Antibody variants against the molybdopterin synthase sulfur carrier subunit

The target is the sulfur carrier subunit of molybdopterin synthase from Pseudomonadota, a small protein that delivers sulfur for molybdenum cofactor synthesis. The site spans several strands and neighboring loops, mixing nonpolar and acidic side chains.

Target sequence: MVKVVLSSGSVGQSLAGGQTEFEVEATTFRRLVLELERRFPGLGRQVEESMAVAIDGEIFQDAYAAELRPDSEVVLIPKIGGG

Starting antibody Fv: VH: QVQLVQSGAEVKKPGASVKVSCKASGYGITKLSIHWVRQAPGQGLEWMGRIIVKYDIIKYAPRLQDRVTMTRDTSTSTVYMELSSLRSEDTAVYYCARTFDQFSPDLDYWGQGTTVTVSS VL: DVVMTQSPLSLPVTLGQPASISCKSSQSLVSQRGKTRLNWFQQRPGQSPRRLIYEGSNRDSGVPDRFSGSGSGTDFTLKISRVEAEDVGVYYCMQSRNSSPTFGQGTRLEIK

Co-folded model of the target and the binder:
């Protein structure tokens, strides 16, 4: 299970039912986003449109096809200045 | 010159808590992740956890998660590690270490260490 | 967890001779961006660890060129071309491929 981490006080936390940390079964970032949207309507879209992504300590501008290990950590943070 | 300066040595009894500070100088601590690593006498390095300071995003080592708390004070450029319910096996040198960016776990600079001795 | 295994754990070396330390990981340390997420640290007696090598083979600033790192994927080597007296200490490899770094057991280098 991949660990997903959201920053406190974010729109993402609100969309995730107030959670800042939870686990998701996914082998790619694309599948992770689909599962986030399924579980928390609006969250997958928020990730795609408004969040920066760090996977295992690396920042991705486009994480679409990034592979995920079962022990991966995915940190989702608000983008600064939109975009 | 960037430095991480830690608080001084502590002697504690079993069951007590210890709170170690790590202060960054030369730049803002919110640009960093700070990791904590300990080393018992004659032993190797054990990762305890890290804080992504800007976002207050904390990860603890599973073996310690019930006893360790990490906090920040960005106004003083300081992070804290508190370990509760101390045991003799918690006797160690406790290091803070920084990353070269706020997400990378590459520990490129280490504090001087804080010796914590737990004895009855 | 990524397990890091060092060998040897004790390395007596004659002054001026080469030394070689092996580190093996239970998983590939190549990141999505093709970086080798392997670091080497030196800990001299009574001192904090000092990073020597990052990304498998890059020397940190101020590290003598007698230190070199090599390897790929899961097998890594730290070499010292000519051991000097100040090289005494414990050497650690560390993976940074995920957000929970793990260390090898350490290799104690001593002058025999």

Numbering runs sequentially along each chain, not by an antibody scheme. The target's strands contribute Val5, Ala54, Glu73 and Ile77, and its loops include Ser7, Asp56 through Phe60, Glu67 and Arg69. All structures and binding outcomes here come from a predictive model, not from experiment. Each step alters the baseline, meaning the best design so far.

1. What does light-chain Arg97→Lys + Ser99→Asn do to the starting design? Predicted binding is reduced, and neither replacement is kept. In the baseline, Arg97 forms a salt bridge with target Asp56 while lying against the like-charged target Arg69, and Ser99 touches target Glu73. The variant cannot be placed reliably, and the two replacements' effects cannot be separated.

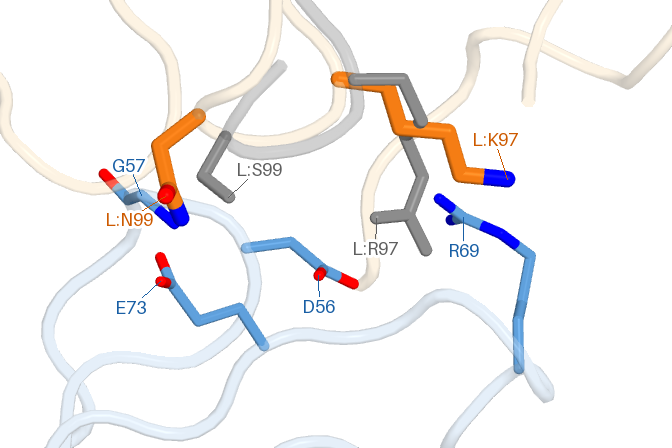
Light-chain Arg97→Lys + Ser99→Asn is overlaid on the earlier pose near target Asp56, Arg69 and Glu73, with old side chains gray, new ones orange and target residues blue. Each close-up shows one of several predicted models, with close polar atoms joined by dashes; some don't hold up in repeat predictions, and the text doesn't count them.

2. How does light-chain Arg33→Gln fare? It scores far above the start and becomes the baseline. Arginine rests against target Glu58 and hydrogen-bonds to the backbone of target Ile59. Glutamine keeps that bond, hydrogen-bonds to Glu58 and meets target Phe60. A shorter, neutral amide apparently fits better than a positive charge, even beside an acid.

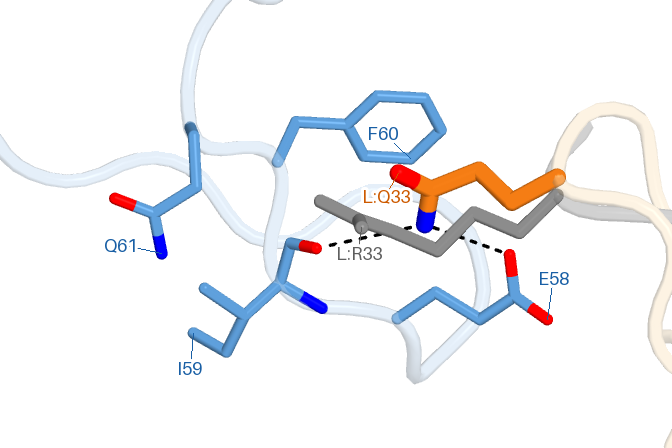
Light-chain Arg33→Gln is shown with target Glu58, Ile59, Phe60 and Gln61.

3. What follows from heavy-chain Ile57→Pro? The variant is predicted to bind far worse, so isoleucine stays. Both residues touch target Val5, and the heavy-chain Ile58 backbone gains a hydrogen bond to target Lys3. However, the light chain loses contacts with target Asp56, Glu67 and Glu73. Proline's constrained backbone may reshape CDR-H2 and shift how the antibody sits.

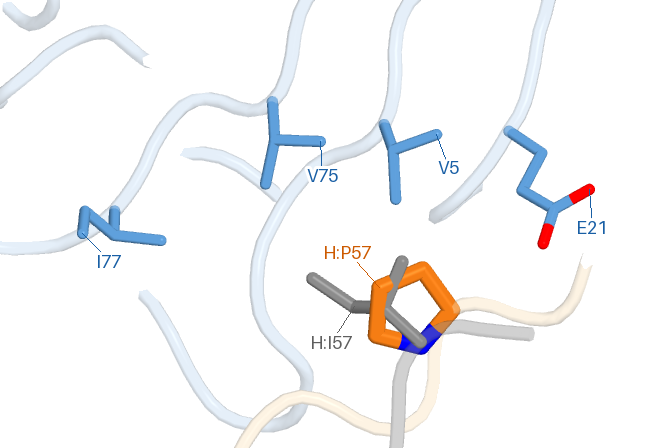
Heavy-chain Ile57→Pro is shown with target Val5, Glu21, Val75 and Ile77.

4. How does the model judge light-chain Gln32→Arg? It falls far below the baseline. Glutamine lies against target Phe60, Ala66 and Glu67 and bonds to the Glu67 backbone. Arginine keeps that bond and adds polar contacts, including a salt bridge to target Asp56, while light-chain Arg97 loses its own bridge there. The two arginines may compete for one acid.

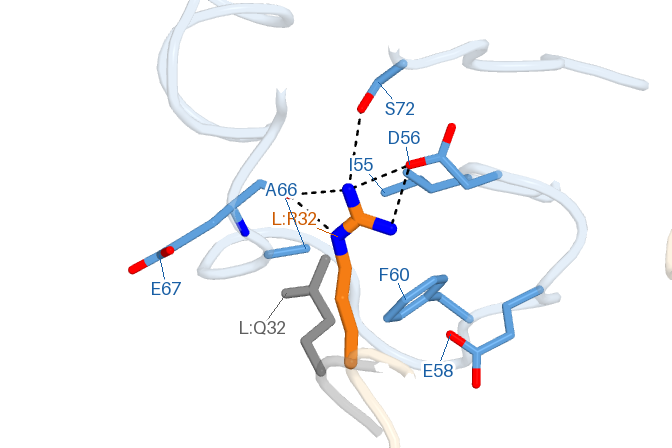
Light-chain Gln32→Arg appears among target Asp56, Glu58, Phe60, Glu67 and Ser72.

5. What is the effect of heavy-chain Tyr55→Ser? Predicted binding is sharply reduced, and tyrosine remains. This CDR-H2 tyrosine covers target Ser7 and Ile77 and hydrogen-bonds to the backbone of target Gly82. With serine, the model finds no dependable arrangement. A small hydroxyl side chain probably cannot replace the ring's broad surface.

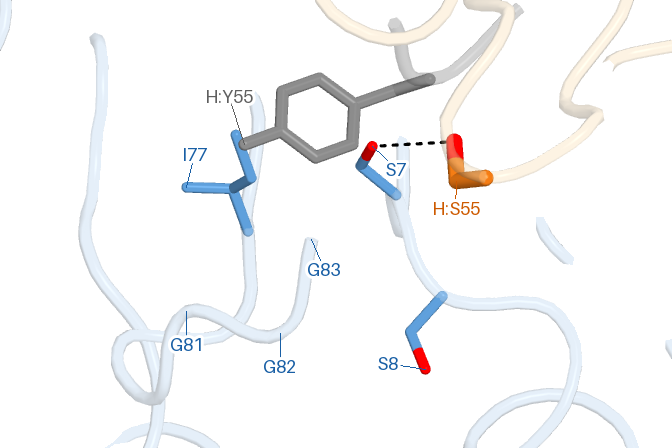
Heavy-chain Tyr55→Ser is shown with target Ser7, Ser8, Ile77 and Gly82.

6. Where does heavy-chain Arg50→Lys rank? It scores below the baseline and is dropped. Either residue forms a salt bridge with target Glu73, and in the variant heavy-chain Lys59 pairs with that acid too. The contacts do not explain the decline, though arginine's forked tip may meet the carboxylate with better geometry.

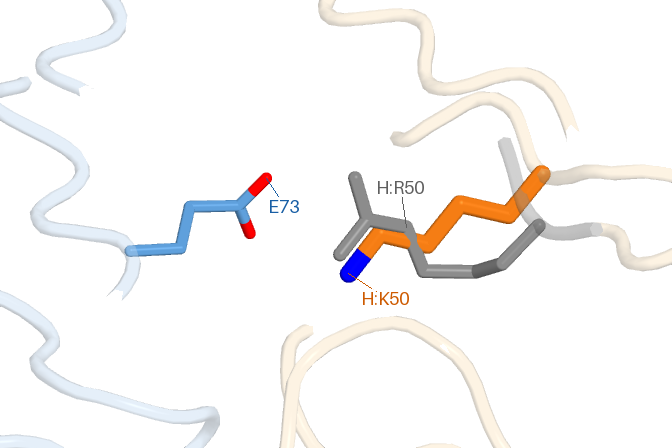
Heavy-chain Arg50→Lys appears beside target Glu73.

7. What happens with light-chain Ser99→His? By the model, the variant is less likely to bind, and the baseline stands. Serine in this CDR-L3 position touches and hydrogen-bonds to target Glu73. Histidine keeps the contact without the bond, which suggests that the hydroxyl matters.

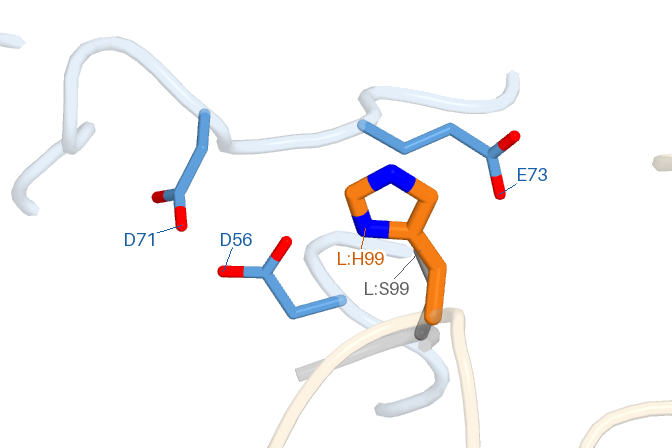
Light-chain Ser99→His is shown with target Asp56, Asp71 and Glu73.

8. How does heavy-chain Lys59→Tyr compare? It is predicted to bind much worse and is set aside. Lysine only grazes target Asp71 and Glu73, yet the tyrosine variant yields no trustworthy pose. Positive charge near these acids may help without close contact, or the ring may be too bulky.

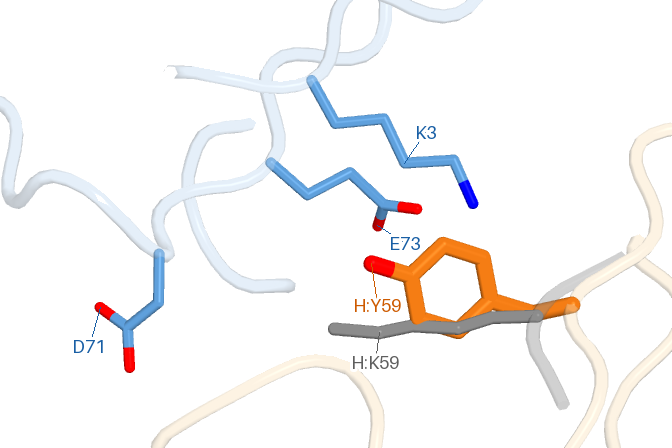
Heavy-chain Lys59→Tyr is shown with target Lys3, Asp71 and Glu73.

9. What comes of heavy-chain Phe103→His? Predicted binding is greatly reduced, so phenylalanine stays. From CDR-H3, it nestles among target Ala54, Gly57, Ile59 and Ile77. Histidine retains only Ile59, and light-chain Arg37 loses its salt bridge to target Glu58. The smaller, more polar ring seems poorly suited to this nonpolar patch.

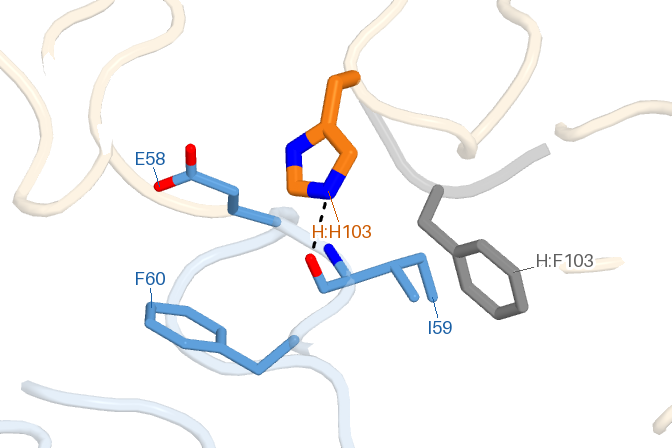
Heavy-chain Phe103→His is shown near target Glu58, Ile59 and Phe60, with the old binder overlaid on the new pose.

10. Does heavy-chain Lys54→Thr change the prediction? Predicted binding is essentially unchanged, and the baseline keeps lysine. Lysine hydrogen-bonds to the backbone of target Gly83, whereas threonine makes no lasting contact. A bond to this glycine-rich, probably mobile tail appears to be worth little.

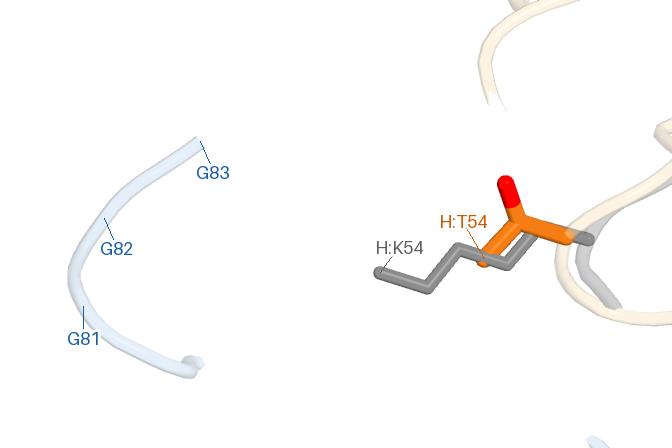
Heavy-chain Lys54→Thr appears near target Gly81, Gly82 and Gly83.

11. What does light-chain Ser31→Asp do? It makes binding far less likely in the model and is not kept. Serine hydrogen-bonds to target Glu58. Aspartate finds no stable partner, and the antibody adopts a different pose. Repulsion between the two carboxylates is a plausible cause.

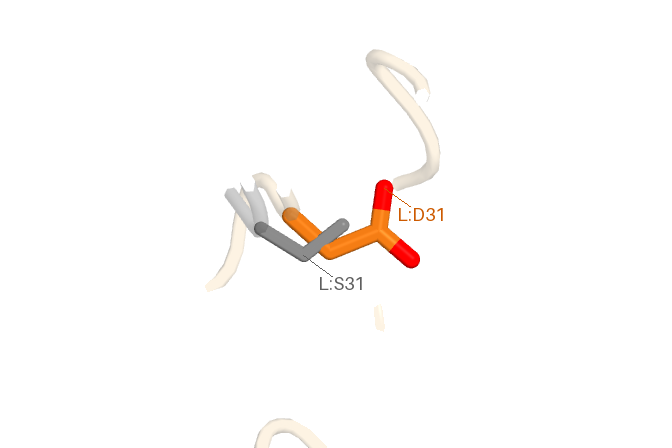
Light-chain Ser31→Asp is shown with the old binder overlaid on the new pose and no target residue near enough to draw.

12. Where does light-chain Arg97→His land? It scores far below the baseline, and arginine remains. Arginine reaches target Asp56 for a salt bridge despite nearby target Arg69, while histidine only brushes them. Shorter and mostly uncharged, histidine probably lacks the reach and charge suited to this spot.

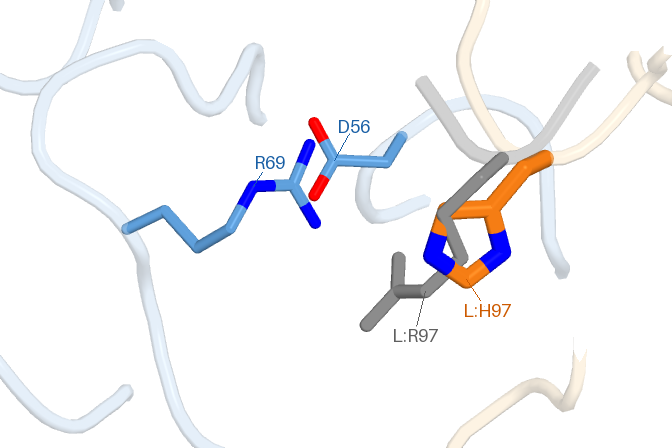
Light-chain Arg97→His is shown with target Asp56 and Arg69.

13. What results from heavy-chain Lys54→Arg + Ser104→Thr? Predicted binding is improved, and both replacements enter the baseline. Arg54 gives up lysine's bond to target Gly83 and has no persistent contact. Thr104 keeps serine's backbone-to-backbone hydrogen bond with target Gly57 and adds another bond to that backbone. This may be the benefit, but neither replacement is tested alone. The gain comes even though light-chain Arg97 loses its bridge to target Asp56, so that bridge alone does not decide the ranking.

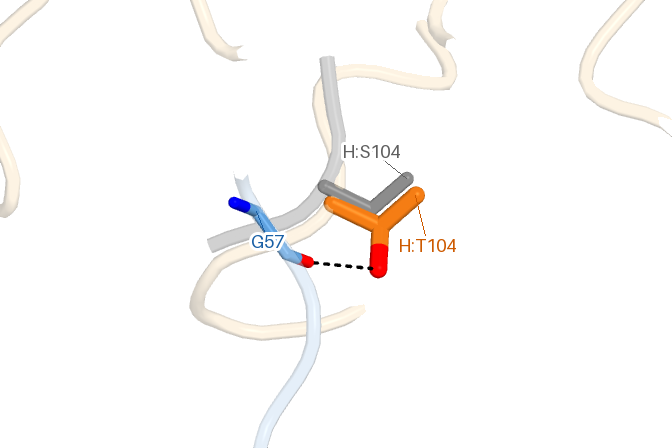
Heavy-chain Ser104→Thr appears beside target Gly57.

14. How does heavy-chain Lys59→Met perform? It is predicted to bind worse, so lysine stays. Methionine settles against target Glu73, which lysine only skims. Since both tyrosine and methionine fall short, positive charge seems more useful here than closer contact.

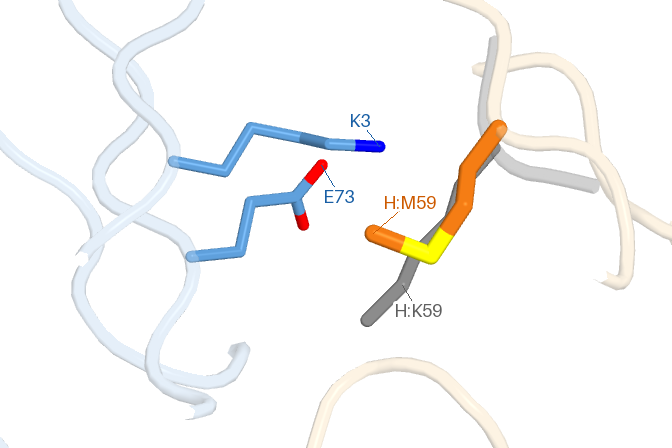
Heavy-chain Lys59→Met is shown with target Lys3 and Glu73.

15. What does the model make of light-chain Gln32→Tyr? It scores below the baseline and is dropped. Tyrosine preserves glutamine's contacts with target Phe60 and Glu67 and adds target Ile55 and Glu58, but light-chain Gln33 loses touch with Phe60. As with arginine, a larger residue may disturb its neighbors, although the added contacts leave the cause uncertain.

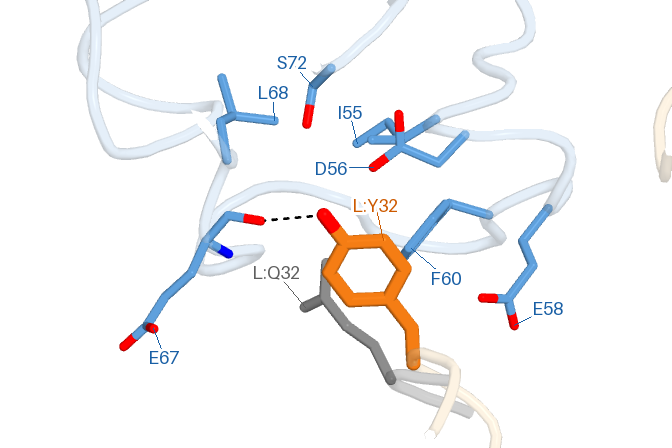
Light-chain Gln32→Tyr appears among target Ile55, Glu58, Phe60 and Glu67.

16. What is the outcome of light-chain Ser99→Thr? The variant is predicted to bind better and becomes the baseline. Threonine retains serine's hydrogen bond to target Glu73 and also presses against that residue and target Asp56. The bridge from light-chain Arg97 to Asp56 returns. The extra methyl group likely fills a small space while preserving the hydroxyl that histidine lacks.

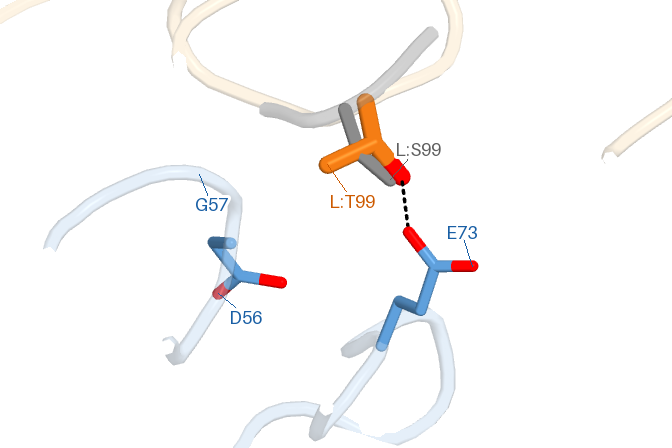
Light-chain Ser99→Thr is shown with target Asp56, Gly57 and Glu73.

17. How does heavy-chain Tyr55→Arg turn out? Predicted binding is strongly reduced, and the baseline holds. Arginine touches target Ser7 and Ile77 just as tyrosine does, so the contacts offer no explanation. A flexible, charged chain may cover Ile77 less well than a rigid ring.

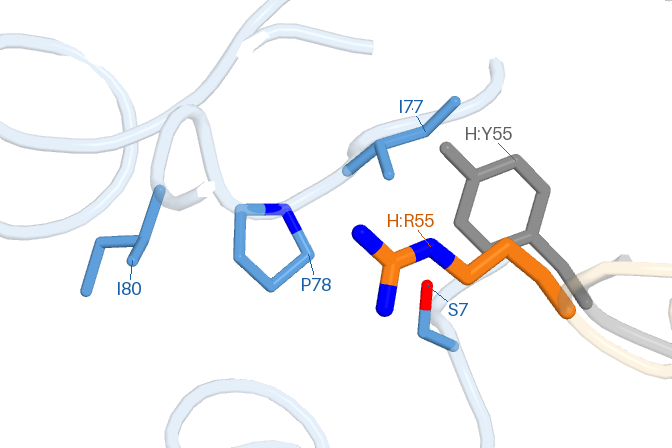
Heavy-chain Tyr55→Arg is shown with target Ser7, Ile77, Pro78 and Ile80.

18. What happens with heavy-chain Tyr55→Gly? It scores far below the baseline and is not kept. Glycine gains a backbone hydrogen bond to target Ser8 but gives up target Ser7 and Ile77. Heavy-chain Arg54 now reaches target Pro78 and Ile80, while heavy-chain Phe103 loses target Gly57. The rearrangement apparently cannot make up for the missing ring.

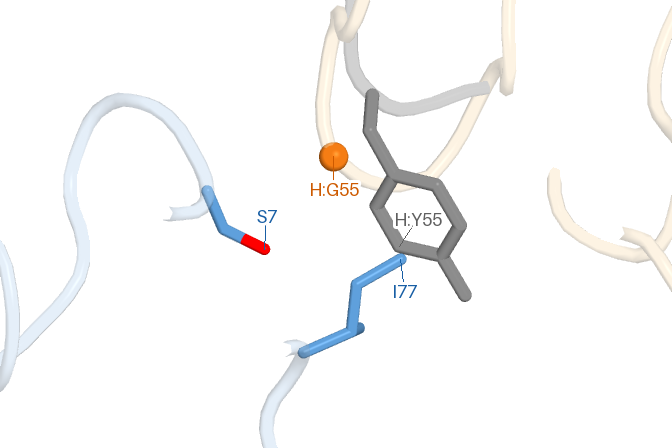
Heavy-chain Tyr55→Gly appears beside target Ser7 and Ile77.

The best design overall is the one from step 16, carrying light-chain Arg33→Gln + Ser99→Thr and heavy-chain Lys54→Arg + Ser104→Thr. It is predicted to bind far better than the start, with a confidently modelled interface.

Its sequence: VH: QVQLVQSGAEVKKPGASVKVSCKASGYGITKLSIHWVRQAPGQGLEWMGRIIVRYDIIKYAPRLQDRVTMTRDTSTSTVYMELSSLRSEDTAVYYCARTFDQFTPDLDYWGQGTTVTVSS VL: DVVMTQSPLSLPVTLGQPASISCKSSQSLVSQQGKTRLNWFQQRPGQSPRRLIYEGSNRDSGVPDRFSGSGSGTDFTLKISRVEAEDVGVYYCMQSRNTSPTFGQGTRLEIK

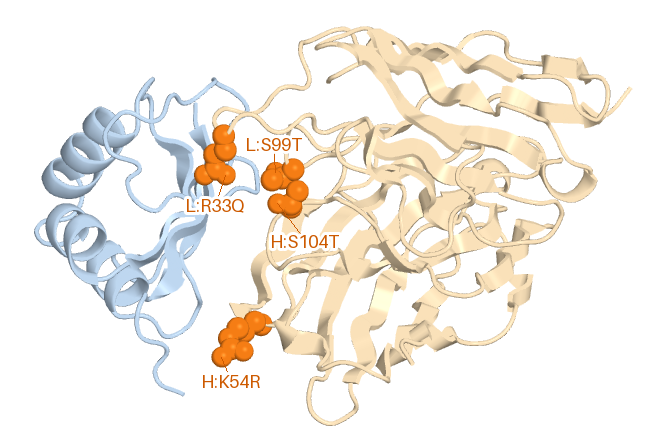
The whole final complex is shown with the target pale blue, the binder pale orange and side chains that differ from the start as orange spheres.

On the heavy chain, the predictions favor aromatic and nonpolar cover: Phe103 over target Ala54, Gly57, Ile59 and Ile77, Tyr55 over target Ser7 and Ile77, and Ile57 against target Val5. Heavy-chain Thr104 bonds to the target Gly57 backbone, though its advantage is seen only together with heavy-chain Arg54.

On the light chain, they favor neutral hydrogen-bonding residues: Ser31 at target Glu58, Gln32 and Gln33 at the backbones of target Glu67 and Ile59, and Thr99 at target Glu73. Arginines supply the salt bridges, with heavy-chain Arg50 at target Glu73, light-chain Arg97 at target Asp56 and the untested light-chain Arg37 at target Glu58. Lysine is preferred at heavy-chain position 59 despite its faint contact.

The predictions disfavor small or more polar substitutes for the two aromatic residues, proline at heavy-chain 57, an acid facing target Glu58, and bulky residues at light-chain 32 or 99. Although the site is acidic, they prefer glutamine to arginine at light-chain 32 and 33, so positive charge appears to help only where it fits.